A tryptophan in a surface loop was the most distinctive residue of the site on the target, a winged helix-turn-helix domain-containing protein from Halobacteria. A glutamate and a proline preceded it in the chain, and a methionine and two histidines lay elsewhere in the site. All structures and binding effects described here were predicted by computation, and none was measured.

The target sequence, possibly a single domain of the protein, was: MKQRHSASWMEQLDDRILEHLDEEPWSSVSVMASRSCFRASKARIRERCQMLARAGLIAPVHHDMYEITTWGIRYLEGEIDADHQPRPVA

The starting minibinder, of 94 residues, was: NSDEEKVVSRLYRDGDIEAAILLIEEGGEVRLIFLYRRGERGPLFIIDILVPANDLDELEREFRERLSKITSPEITERIMKIFREELEELKRMQ

Predicted complex (target, then binder):
Amino acid sequence: MKQRHSASWMEQLDDRILEHLDEEPWSSVSVMASRSCFRASKARIRERCQMLARAGLIAPVHHDMYEITTWGIRYLEGEIDADHQPRPVA
Amino acid sequence: NSDEEKVVSRLYRDGDIEAAILLIEEGGEVRLIFLYRRGERGPLFIIDILVPANDLDELEREFRERLSKITSPEITERIMKIFREELEELKRMQ
């Protein structure tokens, strides 16, 4: 069982988004905001999705929908260190 | 209340086909976003249709028409059944 190696910029919500997109390959900010397990506003989830996309762990598809990338899957499996990805900046 | 966003979504998987139905109702309008891909390296097809909430027959007609251009009749009817189920779920949230 491998542990994930989170980057210093990452937050707890990021793992929940990544886990959700690993189970449901296409999902939206609106769908995630409607689910109680996230316990986060739509604006907050959108912000984290933008950060995760800049880091290459997810990719935008259409509208406010995203999919997880190969790098995102490897992060969840503990196969990469998120600090080796470009640091997302605003 | 009719001003709040209502969302239903469903994944469809059949062999190497992956698809997603997203129905959003807000402000008296209903939007369908549908994603479809056959195989990991296949092209992603996107259908995005917006109609007034009182014109759902048009949504179904247009969705079926566009869907039939990207997949077989058998898969089209399976997806249309799921679409109607999700549309009924959306209506129950009223």
């Amino acid at each position: 069982m491998k542990q994930r190696h989170s980057a210093s910029w990452m937050e707890q919500l990021d793992d929940r988004i990544l886990e959700h997109l690993d189970e449901e390959p296409w999902s939206s900010v609106s769908v995630m905001a409607s689910r109680s397990c996230f316990r986060a506003s739509k604006a907050r989830i959108r912000e984290r999705c933008q950060m995760l996309a800049r880091a290459g762990l997810i990719a935008p598809v259409h509208h406010d929908m995203y999919e997880i990338t190969t790098w995102g899957i490897r992060y969840l499996e503990g196969e990469i260190d998120a600090d080796h990805q470009p640091r997302p900046v605003a | 209340n009719s001003d709040e966003e209502k969302v239903v979504s469903r994944l469809y998987r059949d062999g190497d086909i992956e698809a997603a139905i997203l129905l959003i109702e807000e402000g008296g309008e209903v939007r369908l976003i549908f994603l479809y891909r056959r195989g990991e390296r296949g092209p992603l097809f996107i259908i995005d249709i917006l109609v007034p909430a009182n014109d759902l027959d048009e949504l179904e007609r247009e969705f079926r028409e566009r869907l039939s251009k990207i997949t077989s009749p058998e898969i089209t009817e399976r997806i249309m059944k799921i679409f109607r189920e999700e549309l009924e779920e959306l209506k129950r949230m009223q």

The binder met the target mainly through four strands. Its Glu18, Ala20, Leu35, Arg37 and Leu44 surrounded target Trp26, while its Leu22, Ile33 and Leu35 lay against target Met65. Binder Ile33, Ile46 and Asp48 engaged target His62, and binder Glu5 and Val7 reached the helical part of the site. Each design was made from, and compared with, the best sequence so far, called the template.

The first design carried R37K, in the third strand, where the arginine had rested against target Trp26 and formed a salt bridge with Glu67. Predicted affinity was essentially unchanged, and the starting sequence remained the template. Lysine kept the tryptophan contact but not the salt bridge, and binder Leu11 lost its contact with target Pro25. The bridge therefore seemed to contribute little.

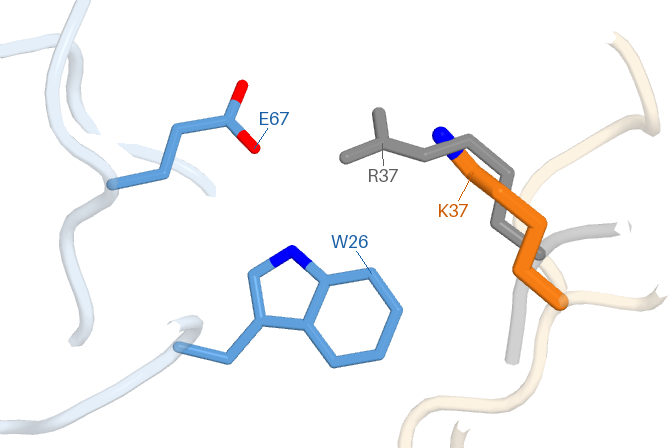
R37K beside target Trp26 and Glu67, with the old side chain in gray, the new one in orange and target residues in blue. The close-ups each come from a single predicted structure, whose polar contacts are dashed; some don't hold up in repeat predictions, and the text doesn't count them.

In the second strand, A20R replaced an alanine whose only partner was target Trp26. The modelled interface improved, and this design became the template. Arg20 lay against target Trp26 and Met65, formed a salt bridge with Glu24 and donated a hydrogen bond to the backbone of Pro25. Arginine probably suited the position because its long chain could cover nonpolar surface while its guanidinium group reached the polar groups of the loop.

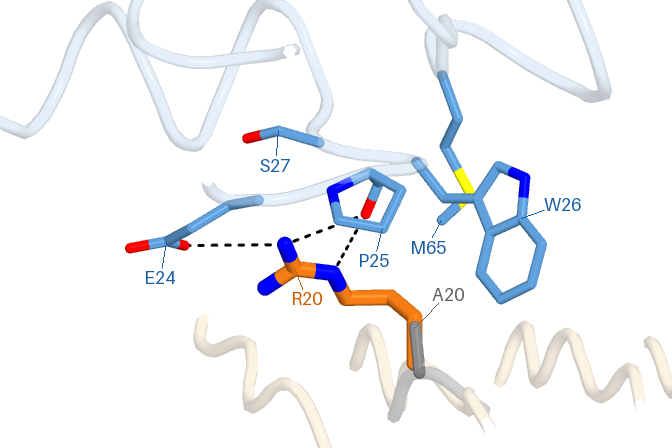
A20R with target Glu24, Pro25, Trp26, Ser27 and Met65.

S2Y/R20H changed that arginine, with its links to the loop and Met65, together with a binder loop serine that had no stable target contact. The calculation strongly disfavored the pair. Tyr2 found no partner, while His20 touched target Trp26, Ser27 and Met65 and hydrogen-bonded to the Trp26 backbone. Loss of the bonds to Glu24 and Pro25 was the likelier cause, although neither mutation was tested alone.

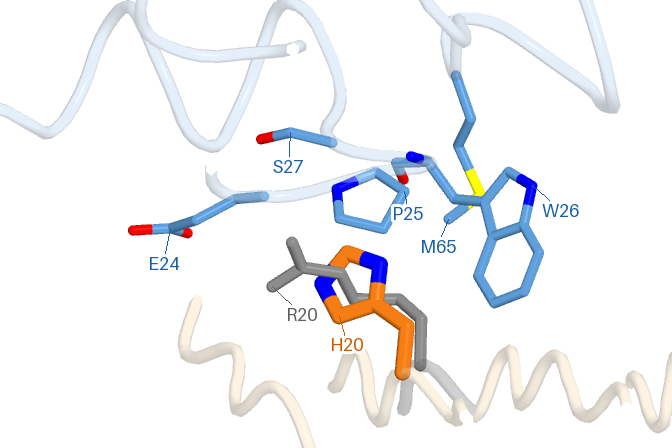
R20H with target Glu24, Pro25, Trp26, Ser27 and Met65.

I24L altered a second-strand isoleucine that only grazed target His63. The design scored level with the template and was not retained. Leucine brushed target Ser30 and His63 just as lightly, consistent with a peripheral position.

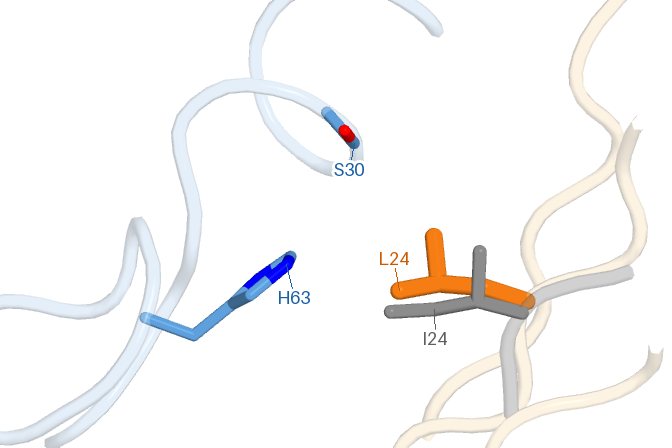
I24L near target Ser30 and His63.

S2A/D48H combined a change at the noncontacting Ser2 with one at a fourth-strand aspartate that was hydrogen-bonded to target His62. The calculation showed no real preference, and the template stood. Ala2 made no steady contact, but His48 preserved the hydrogen bond and leaned on target His63, as binder Arg31 now also did. The extra packing apparently added little.

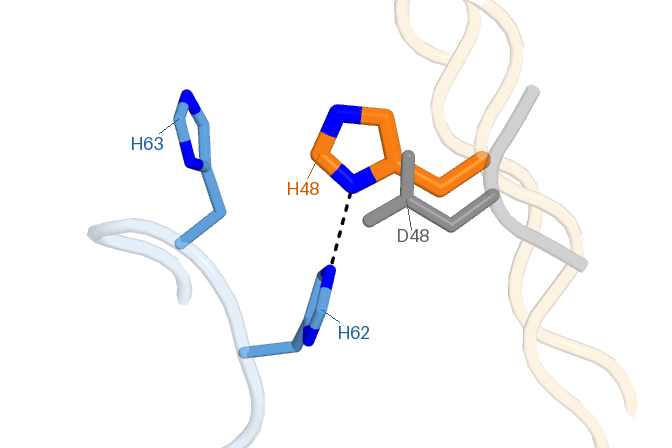
D48H with target His62 and His63.

N1S changed the first residue of the binder, which had no lasting contact with the target. Predicted affinity held steady, and the mutation was set aside. The serine likewise stayed out of the interface.

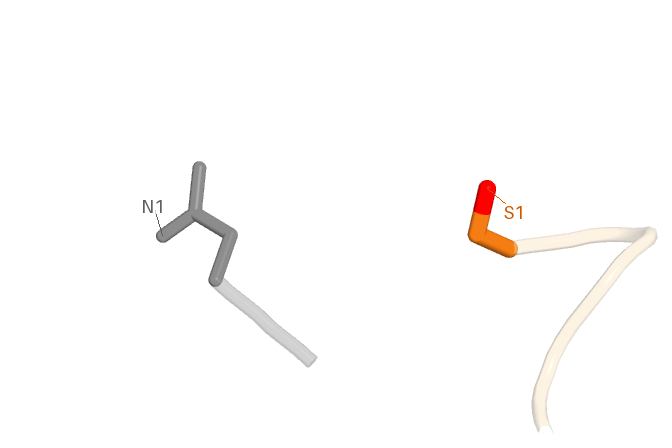
N1S, with the old binder laid onto the new pose and no target residue close enough to draw.

R37H returned to binder Arg37, which in the current template touched only target Trp26. This design was a poorer predicted binder. Histidine still lay against the tryptophan, and binder Ile24 gained a contact with target His63, so the contacts did not explain the decline.

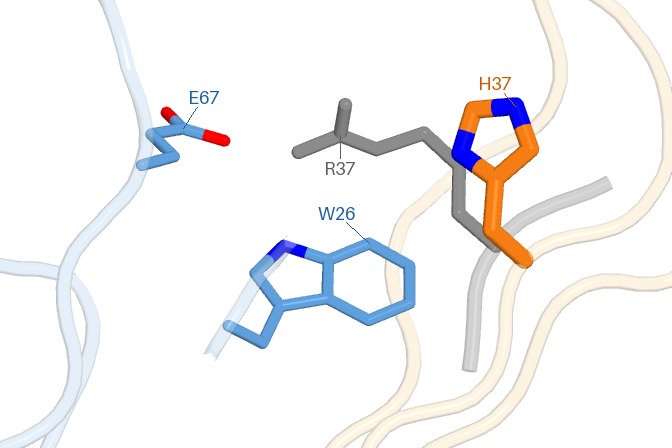
R37H with target Trp26 and Glu67.

E18M/R37Q replaced two charged binder residues: Glu18, in the second strand against target Pro25 and Trp26, and Arg37, against Trp26. Predicted affinity rose sharply, and both mutations joined Arg20 in the template. Met18 and Gln37 kept the partners of their predecessors, which suggested that the character of the contacts mattered. A flexible, nonpolar methionine may have suited the proline and indole rings better than a carboxylate, which is costly to shield from water, but the gain could not be assigned to either mutation alone.

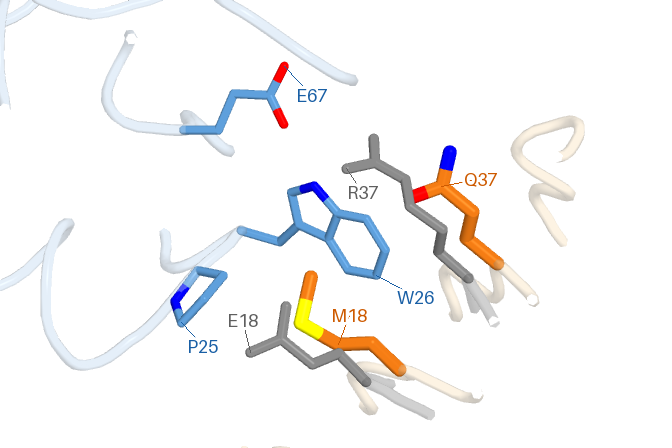
E18M/R37Q with target Pro25, Trp26 and Glu67.

R38K affected the next residue along the third strand, an arginine without a steady target partner. The design scored about the same as the template, which was kept. Lysine also made no contact, and binder Leu11 slipped from target Pro25 at no evident cost.

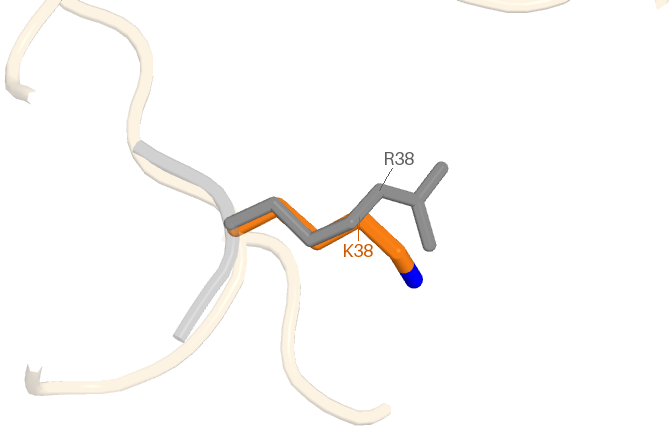
R38K, with no target residue near enough to be drawn.

M18F/A19S exchanged the methionine on target Pro25 and Trp26 and the adjacent alanine, which scarcely reached Trp26. The modelled interface deteriorated markedly. Both new residues kept the old contacts, but binder Arg20 now lay close to target Arg35. Repulsion between these like charges, a poor fit of the rigid phenyl ring or an effect of serine on the strand could each have contributed.

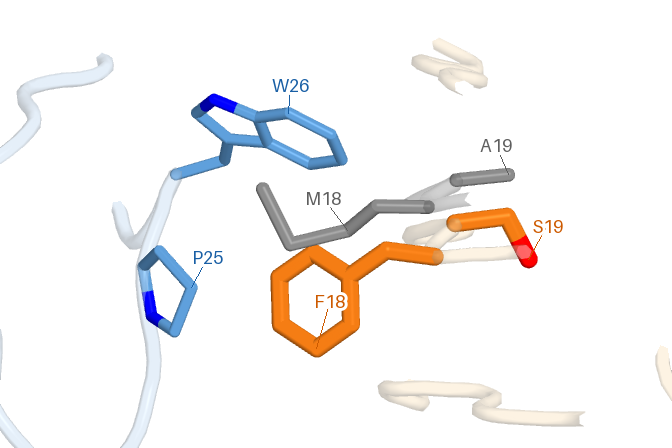
M18F/A19S with target Pro25 and Trp26.

In the second helix of the binder, E86M replaced a glutamate that did not steadily engage the target. It was neither favored nor disfavored by the calculation and was not carried forward. Methionine gained no contact there.

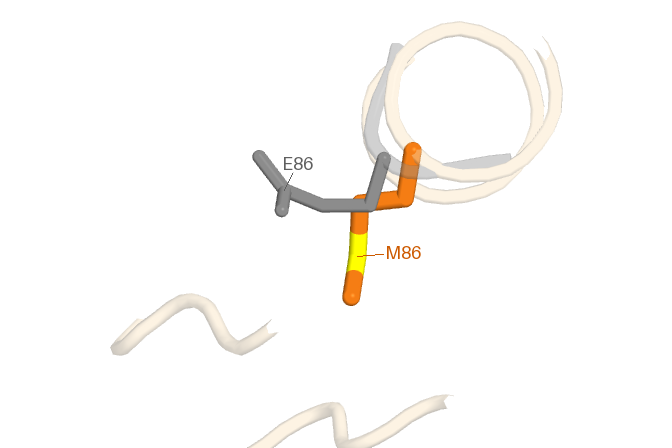
E86M, with no target residue within drawing range.

A19M/R20V changed the marginal Ala19 along with Arg20, which spanned target Glu24, Pro25, Trp26 and Met65. The design scored below the template. Met19 hardly touched Trp26, and Val20 kept only the tryptophan contact, although binder Arg31 reached target His63. The inability of a short, nonpolar valine to bond to the loop probably mattered, but its effect was not separated from that of Met19.

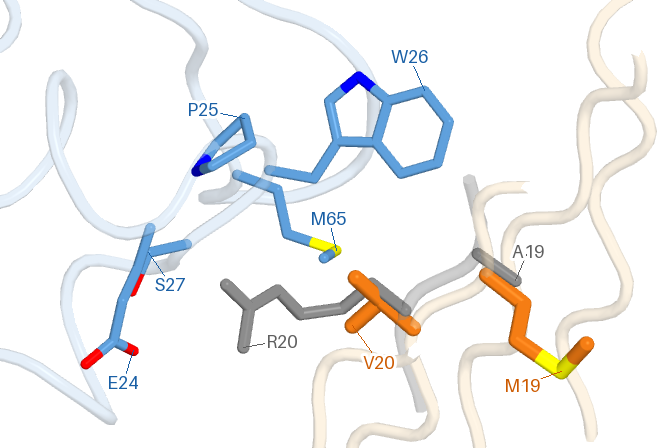
A19M/R20V with target Glu24, Pro25, Trp26, Ser27 and Met65.

A19G/L35R paired another change at Ala19 with one at the third-strand leucine that lay against target Trp26 and Met65. Predicted affinity fell steeply. The binder could not be placed reliably on the target, so no new contacts could be read. A charge forced into a nonpolar patch was one plausible cause, and a strand weakened by glycine was another.

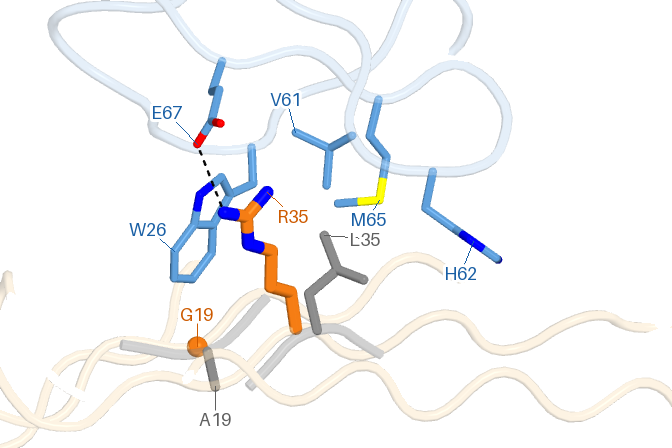
A19G/L35R with target Trp26, Val61, His62, Met65 and Glu67.

R20A restored the original alanine in place of the arginine that bonded to target Glu24 and Pro25 and covered Trp26 and Met65. The result was a far poorer predicted binder. Only the Trp26 contact survived. This single mutation showed that the calculation still depended on Arg20 when Met18 and Gln37 were present.

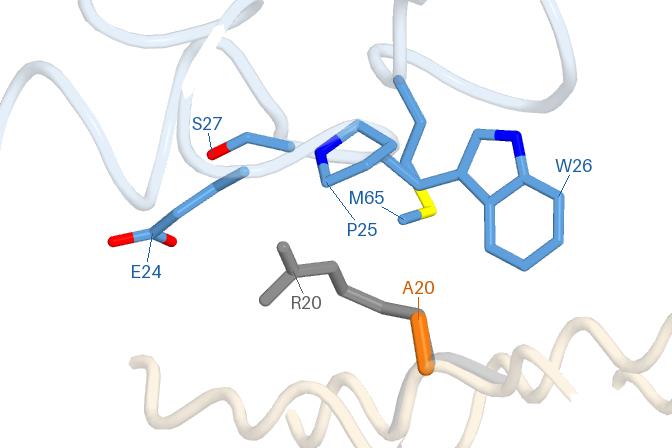
R20A with target Glu24, Pro25, Trp26, Ser27 and Met65.

R20N substituted a neutral amide for the same arginine. It scored far below the template. Asparagine only skimmed target Pro25, Trp26 and Met65, suggesting that polarity was insufficient without the reach and charge of arginine.

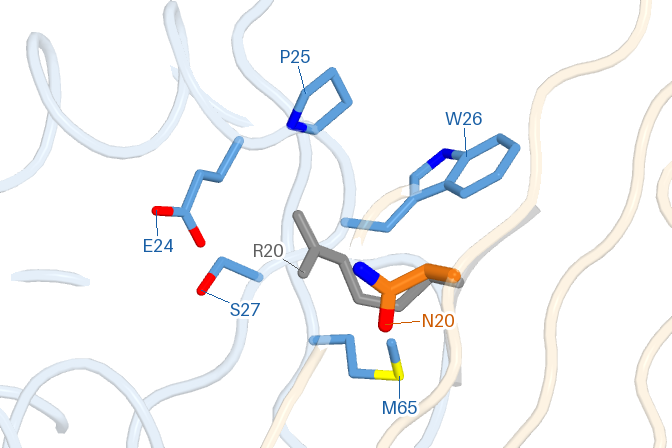
R20N with target Glu24, Pro25, Trp26, Ser27 and Met65.

N54G removed a binder loop side chain that had no persistent target contact. The modelled interface was about as good as before, and the template was unchanged. Glycine also remained uninvolved with the target.

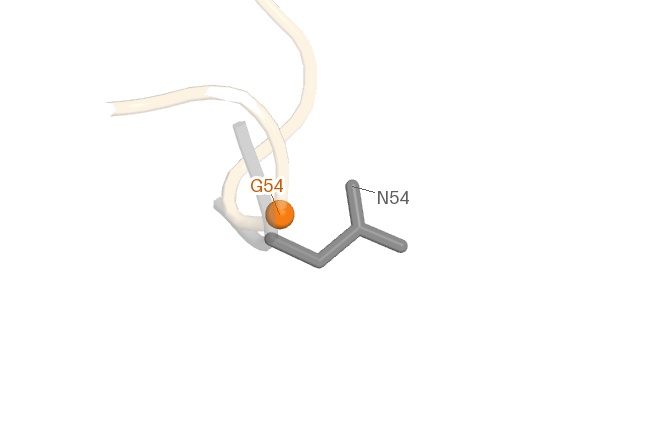
N54G, with no target residue close enough to appear.

E5A/S9Y involved binder Glu5, which hydrogen-bonded to target Ser30 and formed a salt bridge with Lys42, and first-strand Ser9, which lightly touched target Val31. The pair was heavily disfavored by the calculation. Tyr9 settled against Val31 and hydrogen-bonded to target Arg35, but Ala5 held no contact. Binder Arg20 also lost target Met65, and binder Ile33 lost target His63. The missing polar anchor or the bulky tyrosine may have shifted the binder on the site.

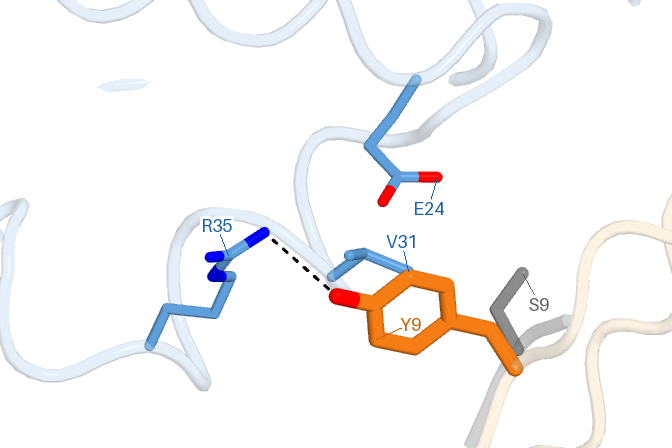
S9Y with target Glu24, Val31 and Arg35.

L11N/R20L altered the first-strand leucine on target Pro25 and the arginine that tied the same loop to Met65. Predicted affinity fell by a large margin. Asn11 merely grazed target Glu24, Leu20 covered Trp26 and Met65 without polar bonds, and binder Ile33 lost target His63. As with histidine, packing at position 20 seemed not to replace the bonds of arginine, although Asn11 may have shared in the loss.

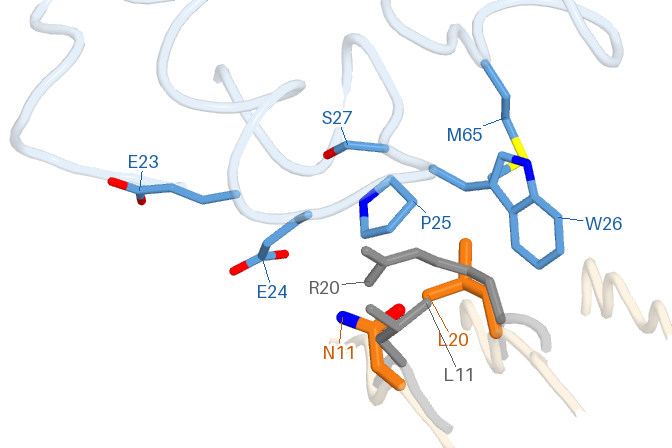
L11N/R20L with target Glu23, Glu24, Pro25, Trp26, Ser27 and Met65.

The best design overall was thus E18M/A20R/R37Q, a far better predicted binder than the starting sequence, with a confidently modelled interface.

Its sequence was: NSDEEKVVSRLYRDGDIMARILLIEEGGEVRLIFLYQRGERGPLFIIDILVPANDLDELEREFRERLSKITSPEITERIMKIFREELEELKRMQ

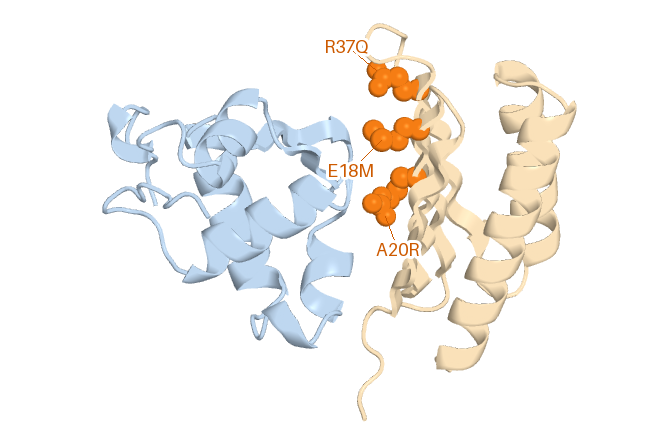
The final complex, with the target in pale blue, the binder in pale orange and the side chains that differ from the start as orange spheres.

Taken together, the predictions favored a binder that enclosed target Trp26 and Met65 with largely nonpolar surface while bonding to the loop beside the tryptophan. The clearest preference was for arginine at binder position 20, the only residue tried there that engaged Glu24 and the Pro25 backbone as well as both nonpolar side chains. Methionine at 18 and glutamine at 37 were favored as an uncharged pair. Binder Val7, Leu11, Leu22, Ile33, Leu35, Leu44 and Ile46 supplied the remaining hydrophobic packing, though most were never varied. At the edges, binder Glu5 engaged target Ser30 and Lys42, and position 48 accepted aspartate or histidine as a hydrogen-bond partner for target His62.

The calculations argued against shorter side chains at 20 and histidine at 37. On the weaker evidence of paired mutations, they also argued against phenylalanine at 18, a charge at 35, asparagine at 11, and trading Glu5 for a bulky contact at 9. Mutations away from the interface offered no predicted benefit.